Nanobody variants against a Bacteroidota four helix bundle protein

The starting design is a 124-residue nanobody (VHH) that sits across the N-terminal loop and neighbouring helices of its target, a four helix bundle protein from Bacteroidota. All structures and binding changes here are computed, and none has been checked by measurement.

Target sequence: MSEKPYDIKQRCYQFSKEIVLFISNARYDRIYFSVFDQLLRSGTSIGANIIEAKSGSSTKDFRNFYNIALNSANETKYWICLIRDTILLDEKQKLNKLLNEADEISKIIASIIINLK

Starting nanobody: QVQLQESGGGLVQAGGSLRLSCTTSGFTDRYYAMSWFRQAPGEEREFVGAIALLNGGTDYADSVKGRFTISRDNAKNTFYLQMNSLKTEDTAVYYCAKAPLVDSEELLEFIKYWGQGTQVTVSS

In silico complex, binder last:
């Protein structure tokens, strides 16, 4: 078993696990629940859309799901930055690690999209 | 221009080893895998293994796990396939390819850039 995921599907699954674990251990005022819910949804949606692309019957479907995944990755970066800069000021290292991975995932997805055809 | 060139093929007895090389040029980003495929006469190309440039993550076909290893030389834009414990069924033309970072089941449909191939023949 590889210790490092080689493909985007495996990377996104690992990222989803990190998002779930981060949120499950996070402590925050309940007024911020919707912000963390949005992070959870967007962060896990990346991998879900990569999986949906496998079931597509055409290159157009594949590209569409990858575009949705890319949008989700960019949304995830936004929520990570917001939480880091306002709500969880003492978790900057963890949040920057998540941000860097989300950013790299977005670049990989964009590269795949650009190289379709 | 993206270019790939395989080398290192040849004749070897079963149980032996070979190392294939793939030299690359013209790549413009780092968001890819280098992959190896092989094709026996009358067969379709089959996935052998891949290594992601960014993090060194690997994937291998079940038929070669534990016997074949993909590696890279960061300084030389060169990727290697070390083949150990070779079997007669490993006889094929071996191709390196630039692959998107999709899983191995999807790779063949999306590969644009192939090398010319190098013959590996394993005699009993």
């Amino acid at each position: 078993m590889s210790e490092k995921p080689y493909d985007i599907k495996q990377r996104c699954y690992q990222f989803s696990k990190e998002i779930v674990l981060f949120i499950s251990n996070a402590r925050y005022d309940r007024i911020y629940f919707s912000v963390f819910d949005q992070l959870l949804r967007s962060g896990t949606s990346i991998g879900a859309n990569i999986i949906e692309a496998k079931s597509g019957s055409s290159t157009k479907d594949f590209r569409n799901f990858y575009n949705i995944a890319l949008n989700s990755a960019n949304e995830t970066k936004y929520w990570i930055c917001l939480i880091r800069d306002t709500i969880l000021l003492d978790e900057k290292q963890k949040l920057n690690k998540l941000l860097n991975e989300a950013d790299e995932i977005s670049k990989i997805i964009a590269s795949i999209i650009i190289n379709l055809k | 221009q993206v270019q790939l060139q395989e080398s290192g093929g040849g004749l070897v007895q079963a149980g032996g080893s070979l190392r294939l090389s793939c030299t690359t040029s013209g790549f413009t980003d780092r968001y890819y895998a280098m992959s190896w495929f092989r094709q026996a006469p009358g067969e379709e190309r089959e996935f052998v293994g891949a290594i992601a440039l960014l993090n060194g993550g690997t994937d291998y076909a079940d038929s070669v796990k534990g016997r074949f290893t993909i590696s890279r030389d960061n300084a030389k834009n060169t990727f290697y396939l070390q083949m150990n414990s070779l079997k007669t069924e490993d006889t094929a033309v071996y191709y390196c390819a630039k692959a998107p970072l999709v899983d191995s089941e999807e790779l063949l449909e999306f590969i644009k850039y192939w090398g010319q191939g190098t013959q590996v023949t394993v005699s009993s």

Numbering runs sequentially along each chain and follows no antibody scheme. The binder's A33, A50, A52 and D59 surround target Y6, while binder Y31 and L54 lie against the C-terminal helix around target I108. In CDR3, L101 and V102 hydrogen-bond through their backbones to target I8 and Y6, acidic side chains pair with target K9 and K54, and F110 and K112 reach the target's C-terminal end. Each step makes one change to the parent, meaning the best design so far.

1. V102->I in CDR3 comes out ahead in the prediction. The valine touches target I112 and makes a backbone hydrogen bond to target Y6. Isoleucine keeps both and also reaches target F62, so its extra carbon probably fills hydrophobic space without disturbing the loop. I102 is carried forward.

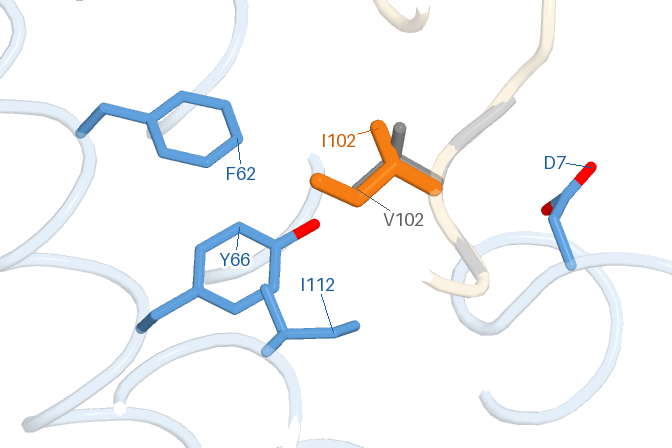
Binder V102->I, with the old side chain in gray, the new one in orange, and target D7, F62, Y66 and I112 in blue. In every panel, a dashed line is a polar contact in that particular model; the discussion ignores those that don't recur across predictions.

2. L54->S in CDR2 is a predicted loss. Leucine rests against target E104, whereas serine hydrogen-bonds to target R11, and binder R30 and Y31 take over E104 with a salt bridge and a hydrogen bond. Across the interface, however, binder K112 loses its hydrogen bond to the backbone of target N115, which may outweigh those additions. The parent stays as it is.

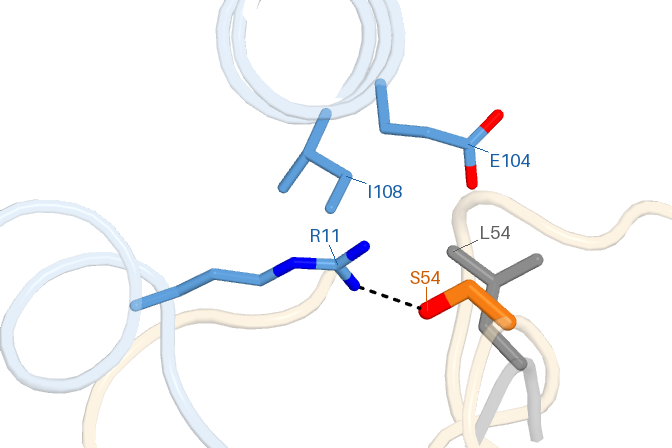
Binder L54->S beside target R11, E104 and I108.

3. With D59->W in CDR2, predicted binding is reduced. The aspartate lies against target Y6, but the tryptophan meets target K4 and P5 instead. The pose shifts, and binder A33 and A50 lose Y6, although binder L54 now touches it. The indole seems too bulky for the original fit around this tyrosine, and D59 is kept.

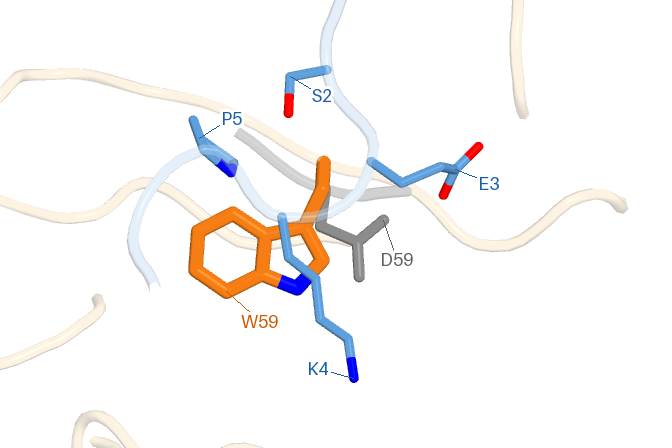
Binder D59->W near target S2, E3, K4 and P5, with the old binder laid onto the new pose.

4. G57->H, also in CDR2, is predicted to bind more weakly. Glycine only grazes target K4, P5 and Y6, while histidine hydrogen-bonds to the K4 backbone and leans on P5. The nanobody moves, taking its A33 and A50 off target Y6 and its L54 off target E104. The new local contacts apparently do not repay that displacement.

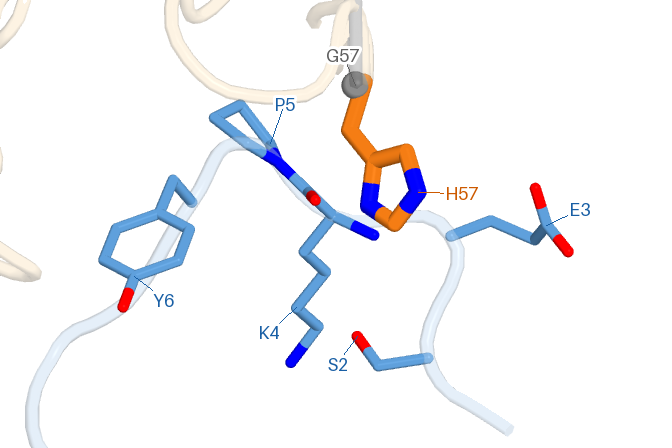
Binder G57->H near target K4, P5 and Y6, with the old binder superposed on the new pose.

5. I102->Y gives a large predicted loss. Tyrosine still contacts target F62 and I112, but the backbone hydrogen bond to target Y6 disappears. The pose shifts, and binder K112 also loses its bond to target N115. A likely reading is that the ring overfills the space and pushes CDR3 out of position. The parent keeps isoleucine.

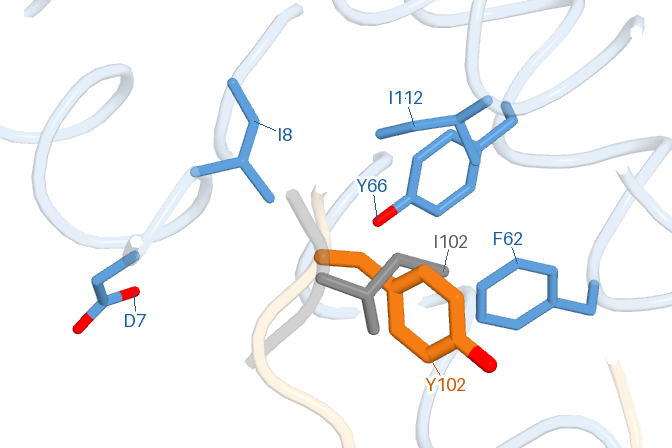
Binder I102->Y among target D7, I8, F62, Y66 and I112.

6. L101->I in CDR3 comes out far behind in the prediction. Both isomers touch target I108 and pair backbone to backbone with target I8, and isoleucine adds a contact with target D7. The contacts do not explain this result. Branching next to the main chain may suit the site poorly, but that is conjecture. L101 stays.

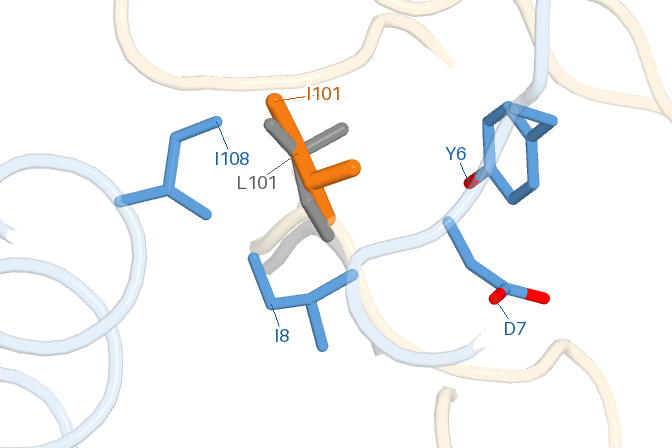
Binder L101->I with target Y6, D7, I8 and I108.

7. I102->R is predicted to bind much more weakly. Like tyrosine, arginine retains the contacts with target F62 and I112 but gives up the backbone bond to target Y6, and the bond from binder K112 to target N115 goes too. A charge in these hydrophobic surroundings may be costly, though the neutral tyrosine's result suggests that size is the shared problem.

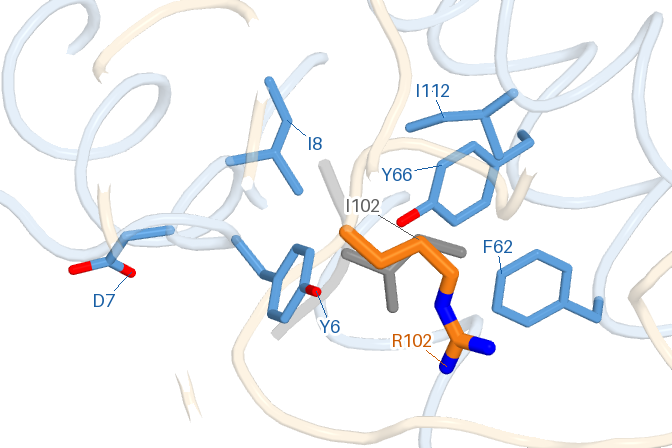
Binder I102->R with target Y6, F62, Y66 and I112.

8. F110->V in CDR3 reduces predicted binding. Valine still touches target F62 and L116, but the residue's backbone hydrogen bond moves from target N115 to K117. Binder D29 and K98 find new hydrogen bonds, while binder A33 and A50 come off target Y6. The smaller side chain probably covers the hydrophobic patch less well, and the parent retains F110.

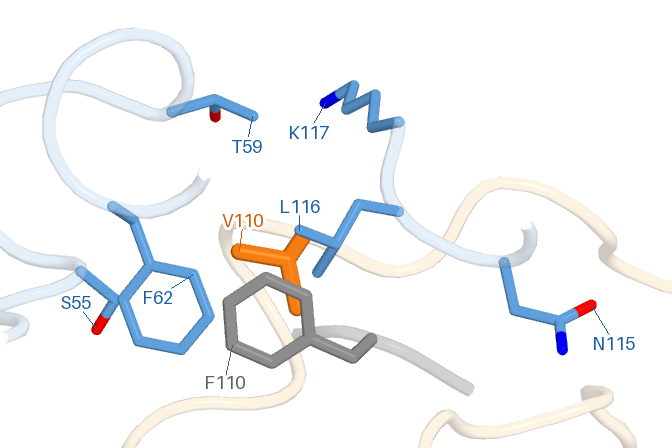
Binder F110->V near target F62, N115, L116 and K117.

9. L54->F falls behind the parent in the prediction. The ring settles on target I108 in place of the leucine's contact with target E104. Some contacts appear elsewhere, but binder L101 and K112 lose their hydrogen bonds to the backbones of target I8 and N115. Extra bulk in CDR2 may therefore be unsettling CDR3. The change is dropped.

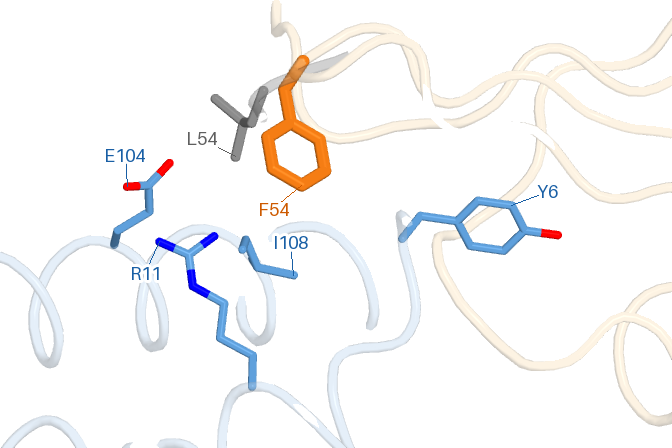
Binder L54->F beside target Y6, R11, E104 and I108.

10. G57->I is a predicted loss. Isoleucine reaches target E3 and P5, where glycine makes hardly any contact. As with histidine, binder A33 and A50 lose target Y6, and binder L54 loses target E104. Seeing the same pattern with a polar ring and an aliphatic group points to a lack of room.

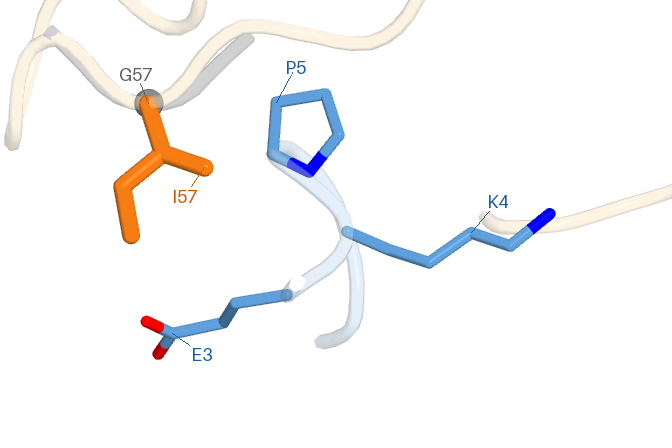
Binder G57->I near target E3, K4 and P5, with the old binder laid onto the new pose.

11. For F110->G, the prediction is weaker binding. Removing the ring removes its contacts with target F62 and L116, and the backbone bond switches from target N115 to K117. Binder N55 also loses its bond to target P5, and binder D59 leaves target Y6. Together with the valine result, this suggests that the phenylalanine helps seat the whole nanobody.

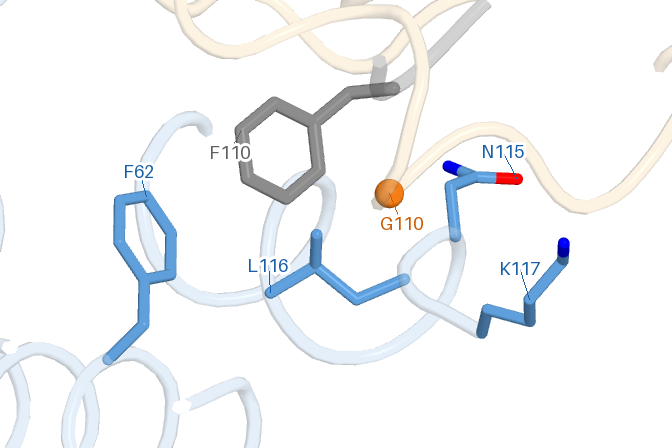
Binder F110->G with target F62, N115, L116 and K117.

12. G57->R comes out behind in the prediction. Despite its length, arginine only brushes target K4 and P5, much as glycine does. The pose shifts, and although binder R30 and Y31 engage target E104, binder A33 and A50 again part from target Y6. Glycine stays, plausibly favored for its small size or backbone freedom.

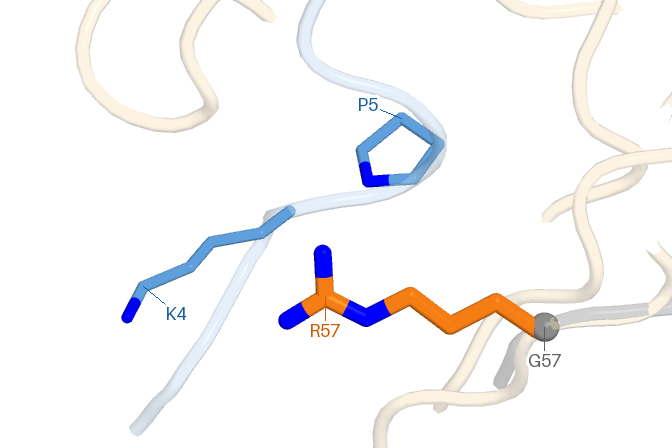
Binder G57->R near target K4 and P5, with the old binder superposed on the new pose.

13. K112->Y in CDR3 sharply reduces predicted binding. Lysine lies along target N115 and hydrogen-bonds to its backbone, whereas tyrosine does neither and rests on target K117. Binder N55 also loses its bond to target P5. A flexible amine is well suited to an exposed carbonyl at the end of a helix, and the rigid ring probably cannot stand in for it. K112 is kept.

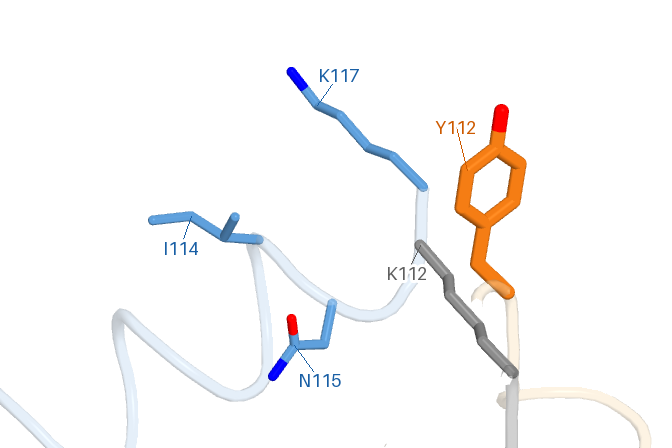
Binder K112->Y beside target I114, N115 and K117.

14. T58->Y in CDR2 is predicted to bind more tightly. Threonine scarcely meets target K4 and Y6, while tyrosine lies against target M1 and S2 and forms backbone hydrogen bonds with S2. A close approach of like charges between binder D103 and target D7 also eases. The gain likely comes from extending the interface along the N-terminal loop while leaving target Y6 in place. This becomes the parent.

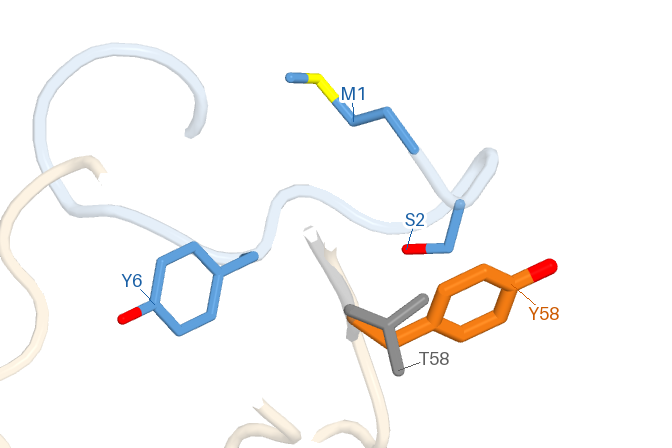
Binder T58->Y with target M1, S2 and Y6.

15. L54->S, now on the parent carrying Y58, is a predicted gain. As in step 2, serine trades the leucine's contact with target E104 for a hydrogen bond to target R11, and binder R30 and Y31 engage E104. This time binder K112 keeps its bond to target N115. The two parents differ only at position 58, so Y58 may steady the nanobody enough for the polar network to pay off. S54 is carried forward.

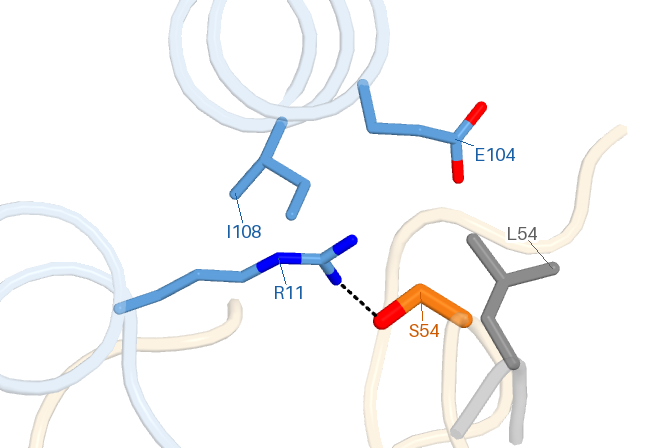
Binder L54->S with target R11, E104 and I108.

The best design overall combines V102->I, T58->Y and L54->S. It comes out far ahead of the start in the prediction, and its interface is modelled with confidence.

Final nanobody: QVQLQESGGGLVQAGGSLRLSCTTSGFTDRYYAMSWFRQAPGEEREFVGAIALSNGGYDYADSVKGRFTISRDNAKNTFYLQMNSLKTEDTAVYYCAKAPLIDSEELLEFIKYWGQGTQVTVSS

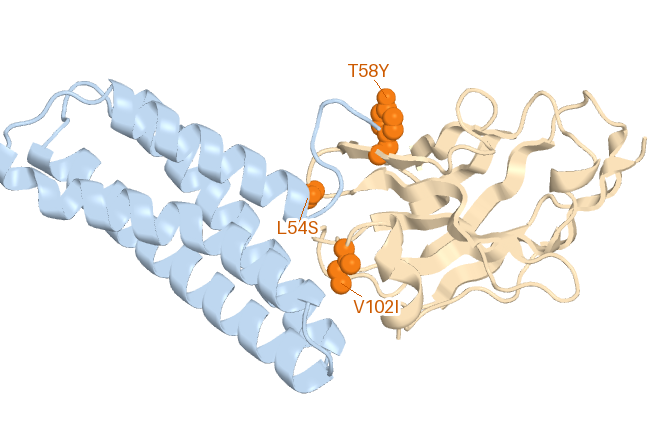
The whole final complex, with the target in pale blue, the binder in pale orange, and the side chains that differ from the start as orange spheres.

Against this target, the predictions favor a CDR3 that combines closely fitted hydrophobic side chains with backbone hydrogen bonds. That means leucine at binder 101 against target I8 and I108, isoleucine at 102 against target I112, phenylalanine at 110 over target F62 and L116, and lysine at 112 reaching the backbone of target N115. In CDR2 they favor glycine at 57 and aspartate at 59, which leave target Y6 seated against binder A33 and A50, plus tyrosine at 58 to meet the target's N-terminus. Serine at 54 is favored only alongside Y58.

The changes most worth avoiding are tyrosine or arginine at binder 102, isoleucine at 101 and tyrosine at 112, followed by added bulk at 54, 57 or 59 and a smaller residue at 110. In these models, new contacts tend to help only when the existing hold on target Y6, I8 and N115 survives.